# An antibody against phosphonoacetate hydrolase, swap by swap

Our target was phosphonoacetate hydrolase, or possibly one domain of it: MEVKDSNGNLLNDGDSVTVIKDLKVRGSSGVIKRGTMVRNIRLTDFEGEVEGKVEKTMMVLKTEFLKKA

Our starting binder was an antibody Fv: VH: EVQLVQSGAEVKKPGASVKVSCKASGYTFTESPTHWVRQAPGQGLEWIGGIRPYLGKAKYRQKFQGRVTMTADTSTSTVYMELSSLRSEDTAVYYCARQGRNYPDDPYGRYFDVWGQGTLVTVSS VL: DVQVTQSPSSLSASVGDRVTITCRSSQSDDWIDDFPSLSWYLHKPGKAPQLLIYETSNRESGVPDRFSGSGSGTDFTLTISSLQPEDFATYYCMQSLRFYGTFGQGTKVEIK

Predicted structure:
């Protein structure tokens, strides 16, 4: 199974990505701003998503909103 | 309002199969994974597996691999869990739970924010 | 497999007491420990489990502020600052990693 960023580039554990649009955060007035770097990502067993730490919170991010750094 | 509503209680004999349903409403069904968790009498909560409804792809705890199948029907926003080769140890209350997220732009966390009411499955000879 | 060990298995306390429950996740896989995340649930007989704390320390909407969560690495704590009669329940921690969830064995809180 291959996990690919929004441009079709392959993603692997430990890669860094940038967010390509503002993303709303649950239970918060804040957003993850476009251009935010998420380092040391982890693949799940599903295509189309990765796990990553944004600030101090581990989140599951849709790869359609990510670009390999 | 976000809800998960499960099918009613079941009584089965050892060796049979059971299929429990979990109907979702109030959110975009295809964007949120649904997980299954059970509690046998006198025991703690036990994660069984989970499914991404859109692709119909599921993952299971190794203990249940080969006996459990999770499926989704996007036209009715319903997830099913089927457990085969039932034993008395499978007697439990079975819960479905949504992995917390909001569609379409929200990232989601690694926790279960909405739970079904539970379905008692009794396996007895 | 990740193992989550919860302590204590049960406790008895009086209304007004401070209650502390701990969870420790195993280190069976190095990258699991890079990004641990743990949630806490309350479970009362005859009811569905209820999310209390998500992502280690965030209180779910509607959860009283006497409940707090903390932790880092492999060690996590749920604290009830002043136990109330309605807090009689069994509490579970859960770690989710790479889609797989693992619950602690539970802590039954009984009011004296």
């Amino acid at each position: 199974m291959e996990v690919k960023d929004s441009n079709g580039n392959l993603l692997n554990d430990g890669d860094s990505v940038t967010v390509i649009k503002d993303l709303k955060v649950r239970g918060s007035s804040g957003v993850i701003k476009r251009g935010t770097m998420v380092r040391n990502i982890r693949l799940t067993d599903f295509e189309g998503e990765v796990e990553g730490k944004v600030e101090k919170t581990m989140m599951v991010l849709k790869t359609e909103f990510l670009k390999k750094a | 309002e976000v809800q998960l509503v499960q099918s009613g209680a079941e009584v089965k004999k050892p060796g049979a199969s059971v299929k429990v349903s979990c109907k979702a409403s109030g959110y975009t069904f295809t964007e949120s994974p649904t997980h299954w968790v059970r509690q046998a009498p006198g025991q703690g909560l036990e994660w069984i597996g989970g499914i991404r409804p859109y692709l119909g792809k599921a993952k299971y705890r190794q203990k249940f691999q080969g006996r459990v199948t999770m499926t989704a029907d996007t036209s009715t926003s319903t997830v099913y869990m089927e457990l085969s080769s039932l034993r008395s140890e499978d007697t439990a209350v079975y819960y479905c739970a949504r992995q917390g997220r909001n569609y379409p732009d929200d990232p989601y966390g690694r926790y279960f924010d909405v739970w079904g009411q539970g379905t008692l499955v009794t396996v007895s000879s | 497999d990740v193992q989550v060990t919860q302590s204590p298995s049960s406790l008895s306390a009086s209304v007004g007491d401070r209650v502390t429950i701990t969870c420790r996740s195993s280190q069976s896989d190095d990258w699991i420990d890079d990004f641990p995340s743990l949630s806490w649930y309350l479970h009362k007989p005859g009811k569905a489990p209820q999310l209390l704390i998500y992502e280690t320390s965030n209180r779910e909407s509607g959860v009283p502020d006497r409940f707090s969560g903390s932790g880092s690495g492999t060690d996590f704590t749920l604290t009830i600052s002043s136990l109330q009669p309605e807090d009689f329940a069994t509490y579970y921690c859960m770690q989710s990693l790479r889609f797989y969830g693992t619950f602690g064995q539970g802590t039954k809180v009984e009011i004296k």

Every structure and binding outcome here was computed, and none was measured. I'll mark binder residues HC or LC, for heavy or light chain, and unmarked residues belong to the target. Numbering is sequential along each chain.

The site centred on target strands bearing the acidic E49 and E51 and a hydrophobic stretch from M58 to L61. HC CDR3 lay across them, with LC CDR1 beside M58 and R42. In the surrounding loops, F46 and E47 met HC CDR2, while R26 paired with acidic residues from both chains.

## The strands and their surroundings

Versus the starting design, LC I32->V + LC E55->I was predicted to bind worse. LC I32 had only grazed R42, and LC E55 had rested against T57. The variant could not be placed reliably on the target, so the cause stayed unclear.

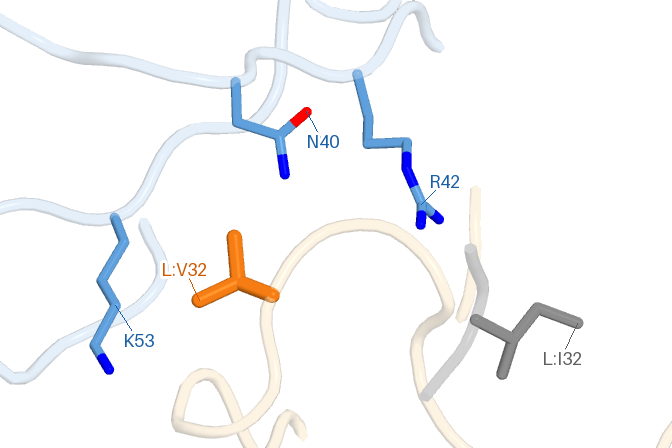
LC I32->V is overlaid on the earlier pose near N40, R42 and K53, with the old side chain gray, the new one orange and target residues blue. In every panel, a dashed line is a polar contact in that particular model; the discussion ignores those that don't recur across predictions.

Consider HC L55->Y + HC R110->W + HC D113->F, which greatly worsened predicted binding and gave no dependable pose. HC L55 had touched E47, while HC R110 and HC D113 had formed salt bridges with E51 and R26, respectively. Neutral aromatic rings cannot replace those charge pairs, a plausible source of the loss.

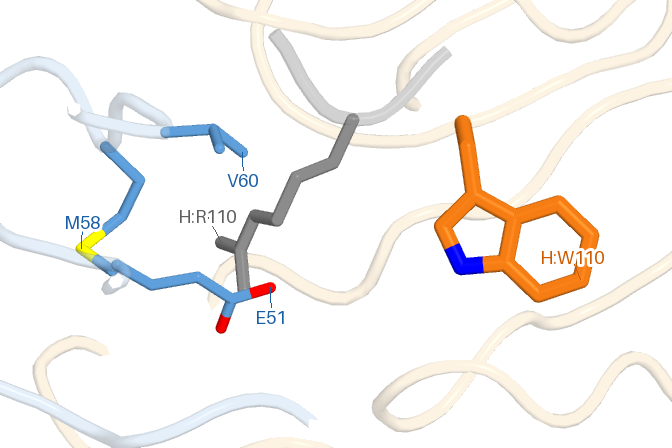
HC R110->W is shown with E51, M58 and V60.

Engineered into the starting design, HC R110->Y + LC F35->Q sharply loosened modelled binding. No clear pose emerged. The swaps removed both the positive charge facing E51 and the ring lying against R42 and M58, and either could have mattered.

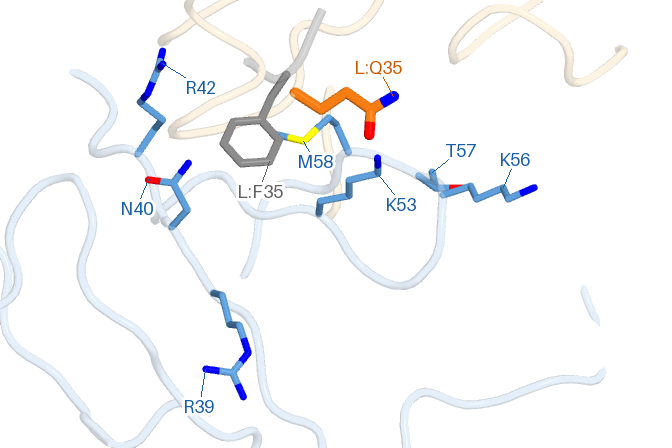
LC F35->Q is overlaid on the earlier pose near R42, K53 and M58.

Next came the binder carrying HC K59->H + HC D106->S + HC G109->F, which was predicted to underperform the start. HC K59 had lain against D45 and F46, and HC D106 against K24. HC G109 had no stable contact, though a bulky ring there might have distorted the loop. Without a reliable pose, that remained a guess.

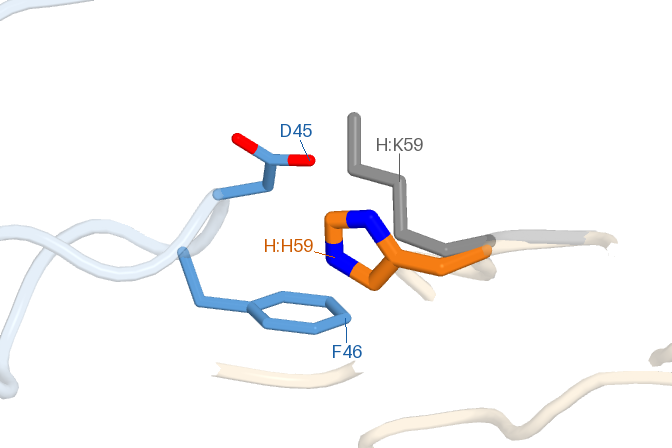
HC K59->H is overlaid on the earlier pose beside D45 and F46.

Once HC Y108->I + LC S37->F went in, the starting design was outperformed in predicted binding. HC Y108 had hydrogen-bonded to E49. Isoleucine gave that up but kept the backbone hydrogen bond with V60 and fitted against E49, V60 and K62. Where LC S37 had only brushed M58, phenylalanine covered M58, M59 and V60, and nearby HC R110 gained a salt bridge with E49. Better burial of the hydrophobic strand probably helped, although neither swap was tested alone. Both were carried forward in the best design so far.

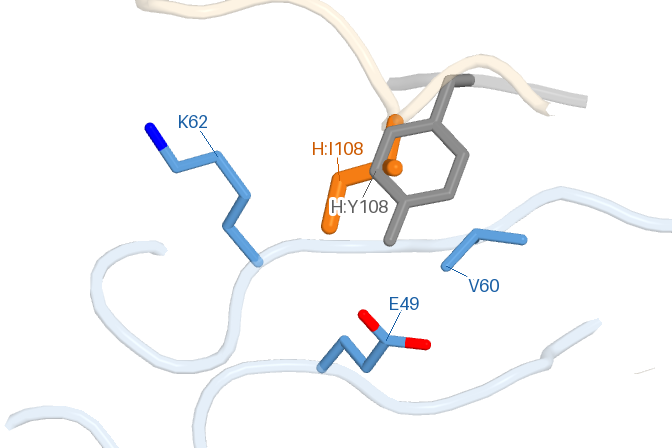
HC Y108->I is shown with E49, V60 and K62.

## From K53 to the F46 loop

Versus the best design so far, HC Y103->H + LC D34->A + LC Y100->M was computed to bind far worse, with no trustworthy pose. HC Y103 had leaned on K24, and LC Y100 had scarcely reached D45. LC D34 had made a salt bridge with K53 and a backbone hydrogen bond with M58. The damage could not be assigned to any one swap.

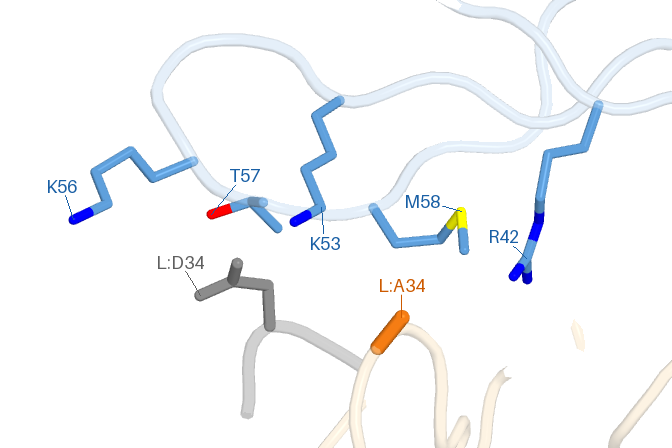
LC D34->A is overlaid on the earlier pose near K53, K56 and M58.

Now consider HC R52->Y + HC L55->Y, which improved predicted binding. HC Y52 stayed against F46, though it lost the arginine's hydrogen bond to the E47 backbone. HC L55 had by then been only skimming E47, whereas HC Y55 lay against F46 and E47 and hydrogen-bonded to the G48 backbone. HC K57 also gained a bond to the D45 backbone. Tyrosine seemed suited to this loop, offering a ring for F46 and a hydroxyl for exposed backbone. The pair was kept.

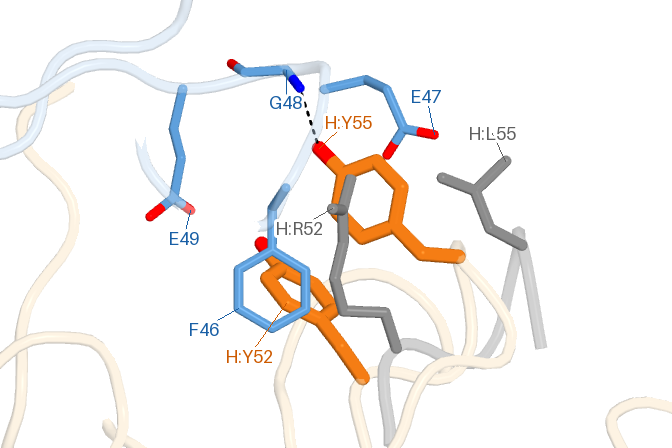
HC R52->Y + HC L55->Y is shown with F46, E47, G48 and E49.

## The hydrophobic stretch and its acidic neighbours

Built into that design, HC I108->Y + HC R110->M + LC F35->Y greatly weakened modelled binding. The restored HC Y108 hardly reached V60, and HC M110 made no lasting contact where arginine had bridged E49 and E51. LC Y35 still met M58, but the neighbouring LC D34 lost its backbone bond there. Both chains appeared to have slackened their hold on the strands.

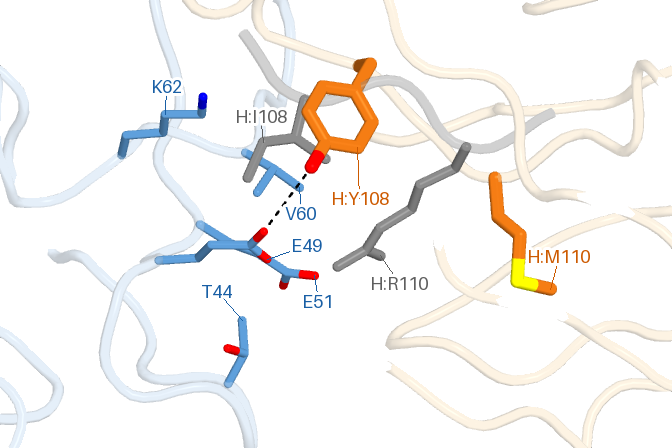
HC I108->Y + HC R110->M is shown with E49, E51, V60 and K62.

Then came the variant carrying HC P107->L + LC D29->Q + LC W31->E, which was predicted to underperform the best design so far. HC P107 had nestled among V25, M59 and L61, whereas leucine met V25 and I32, leaving the strand. LC Q29 lost the aspartate's salt bridge to R42, and LC E31 kept none of the tryptophan's broad contact around R42, K53 and M58. New interactions from HC D106 to K21 and K24 apparently did not compensate.

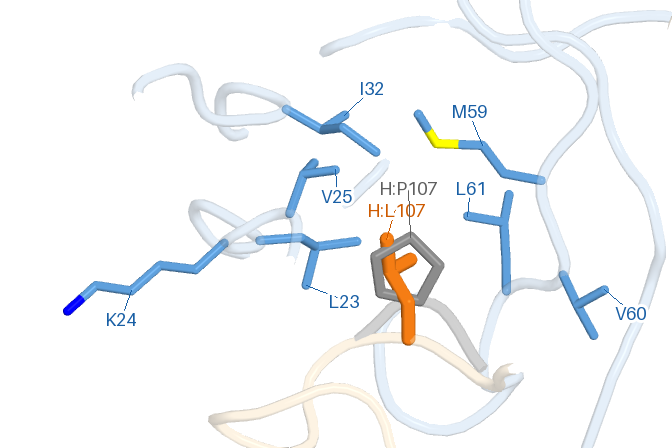
HC P107->L is shown with V25, I32, M59 and L61.

When HC P104->D + HC I108->Y + HC R110->Y went in, the best design so far remained the better predicted binder. HC D104 lost the proline's backbone bond to K62. Both tyrosines touched V60, with HC Y108 hydrogen-bonding to E49 and HC Y110 to E51. Those neutral bonds may have been poor substitutes for arginine's salt bridges to the same acidic pair.

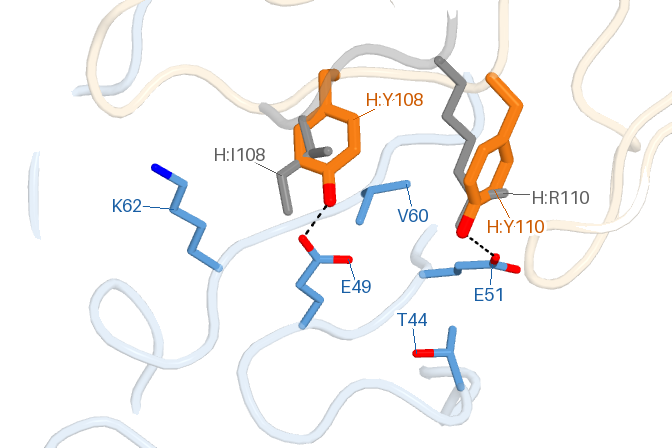
HC I108->Y + HC R110->Y is shown with E49, E51, V60 and K62.

Versus the best design so far, HC P107->A + LC F35->K was expected to bind far worse. The smaller alanine only skimmed the surface that proline had filled, and the lysine lay against T57 instead of M58. The backbone bond from LC D34 to M58 disappeared too. Thinner hydrophobic cover was a likely cause.

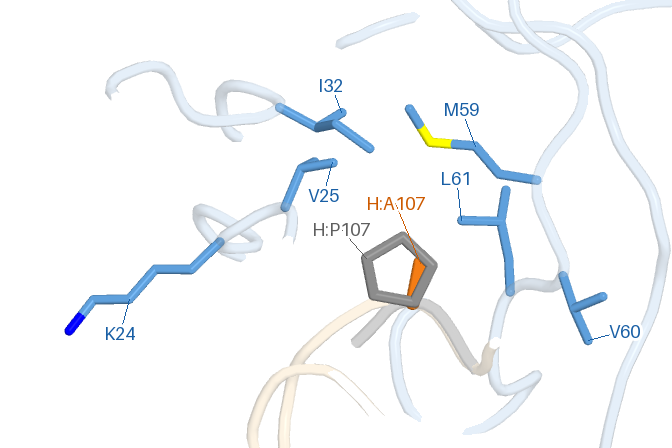
HC P107->A is shown with V25, M59, V60 and L61.

Take HC P104->D + LC F35->K, which markedly worsened computed binding. This time HC D104 kept the backbone bond to K62. LC K35 made only glancing contact with K56, T57 and M58, and LC D34 again lost its backbone bond. That cast suspicion on the lysine, which replaced a ring with a positive charge near a target lysine, though it was never tried alone.

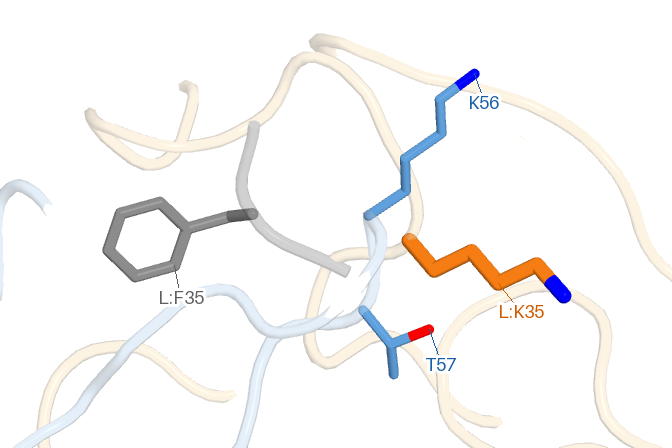
LC F35->K is shown near K56 and T57, with the old binder overlaid on the new pose.

## Around R42, K53 and R26

Engineered into the best design so far, LC W31->D + LC D34->S + LC R98->Q tightened predicted binding. LC D31 traded the tryptophan's broad contact for salt bridges with R42 and K53. The earlier glutamate there had made no stable contact, so side-chain length or the accompanying swaps presumably mattered as well as charge.

LC S34 gave up a salt bridge to K53 but kept the backbone bond with M58. LC Q98 settled against T44, losing arginine's bridge to E51 but also removing a positive charge from beside R42. Together, the swaps seemed to match this basic patch better, and all three were carried forward.

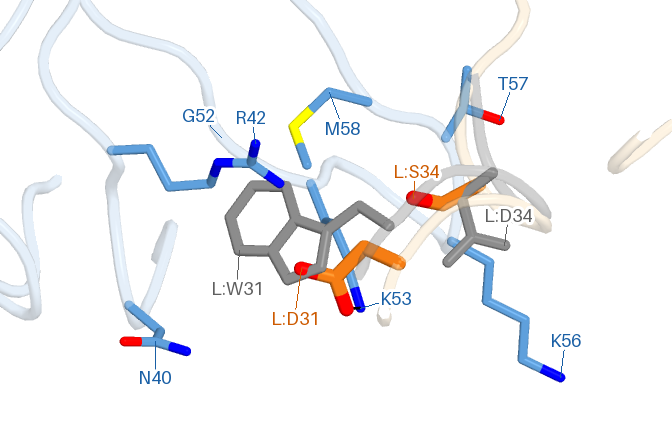
LC W31->D + LC D34->S is shown with R42, K53 and M58.

Next was that binder carrying HC N102->D + LC L97->E, which fell far short of it in predicted binding. HC D102 turned a simple contact with R26 into a salt bridge, and LC E97 bridged to R42 where leucine had made no stable contact. Meanwhile, HC P107 lost V25, and HC I108 lost E49 and K62. The contacts did not fully explain so large a drop, though stripping water from charged groups can cost more than pairing them returns.

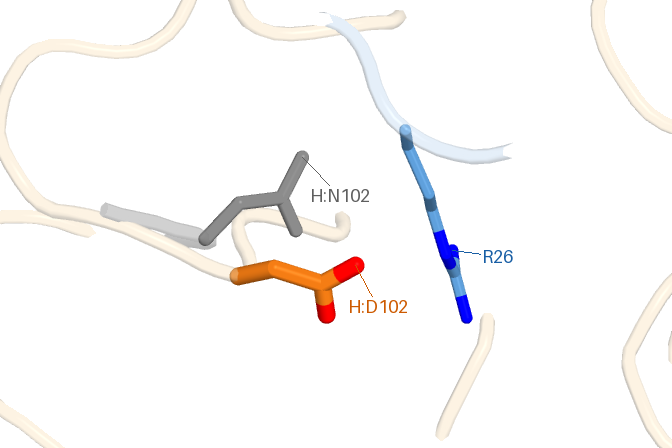
HC N102->D is shown with R26.

## Along the M58 strand and beside it

With HC P107->A + HC G109->I in place, the best design so far was much the better predicted binder. The variant had no reliable pose. Proline had contacted V25, M59 and L61, while glycine had no steady partner. Since proline restrains a backbone and glycine permits unusual turns, the swaps may have disturbed the shape of HC CDR3.

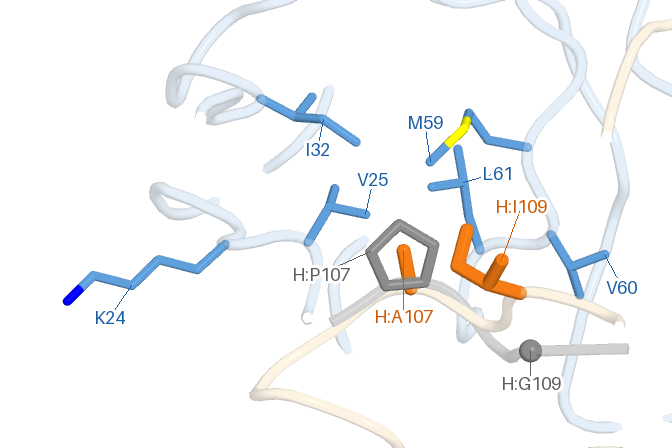
HC P107->A + HC G109->I is shown with V25, M59, V60 and L61.

Versus the best design so far, LC S34->D + LC Q98->R was modelled to bind far worse. Both swaps restored original residues. LC D34 lost the serine's hold on K53 and M58, and LC R98 left T44 to lie against R42 and bond to the L43 backbone. LC D31, though unchanged, lost its salt bridges, suggesting that its value depended on the residues around it.

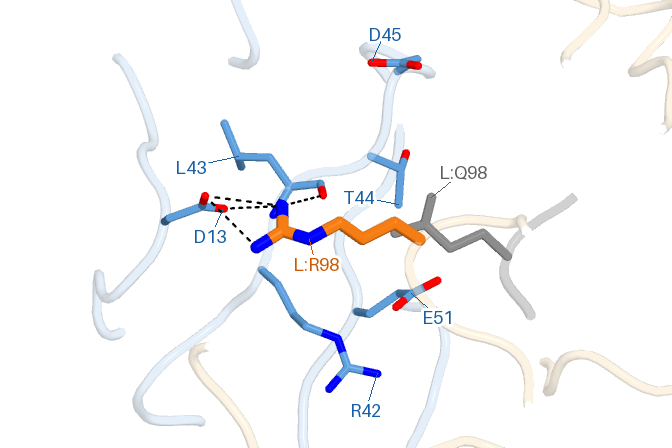
LC Q98->R is shown with R42, L43, T44 and E51.

Consider LC S34->D + LC F35->K, which greatly worsened predicted binding. LC D34 formed a salt bridge with K53 but lost the backbone bond to M58. LC K35 merely brushed K56 and M58, where phenylalanine had pressed against R42 and M58, and LC D31 lost its bridge to R42. The new charge pair apparently could not make up for a poorly seated loop.

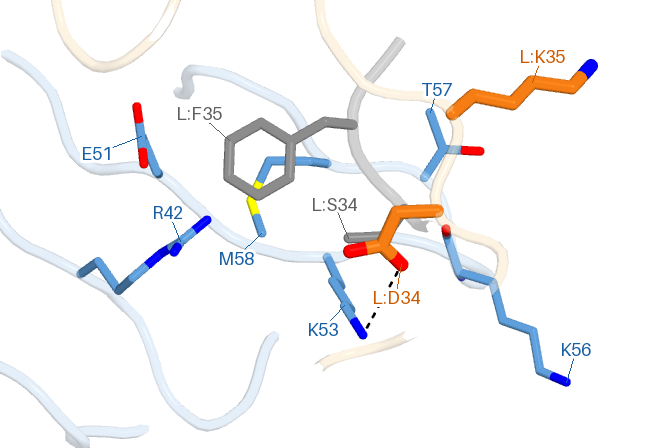
LC S34->D + LC F35->K is shown with R42, K53, K56 and M58.

## The whole interface

The best design overall combined HC R52->Y + HC L55->Y + HC Y108->I with LC W31->D + LC D34->S + LC S37->F + LC R98->Q. It was predicted to bind far better than the start, with a confidently modelled interface.

Its sequence was: VH: EVQLVQSGAEVKKPGASVKVSCKASGYTFTESPTHWVRQAPGQGLEWIGGIYPYYGKAKYRQKFQGRVTMTADTSTSTVYMELSSLRSEDTAVYYCARQGRNYPDDPIGRYFDVWGQGTLVTVSS VL: DVQVTQSPSSLSASVGDRVTITCRSSQSDDDIDSFPFLSWYLHKPGKAPQLLIYETSNRESGVPDRFSGSGSGTDFTLTISSLQPEDFATYYCMQSLQFYGTFGQGTKVEIK

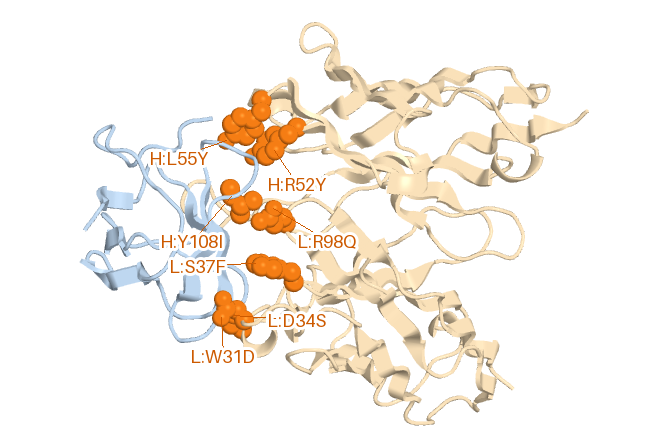
The final complex is shown with the target pale blue, the binder pale orange and side chains that differ from the start as orange spheres.

So what did this target want? The swaps came in groups, so any lesson about a single position is an inference. Over M58 to L61, the predictions favored hydrophobic cover from HC P107, HC I108, LC F35 and LC F37, with backbone hydrogen bonds from HC I108 to V60 and from LC S34 to M58. Beside that core, they favored the positive HC R110 facing E49 and E51.

At the F46 loop, they favored the aromatic HC Y52 and HC Y55, with HC K57 and HC K59 pairing with E47 and D45. At R42 and K53, they favored the acidic LC D29 and LC D31, accompanied by the neutral LC S34 and LC Q98.

They disfavored variants that removed the charge of HC R110, replaced HC P107, put bulk at HC G109 or made LC F35 more polar. And added salt bridges did not rescue predicted binding when the fit along the strands slipped.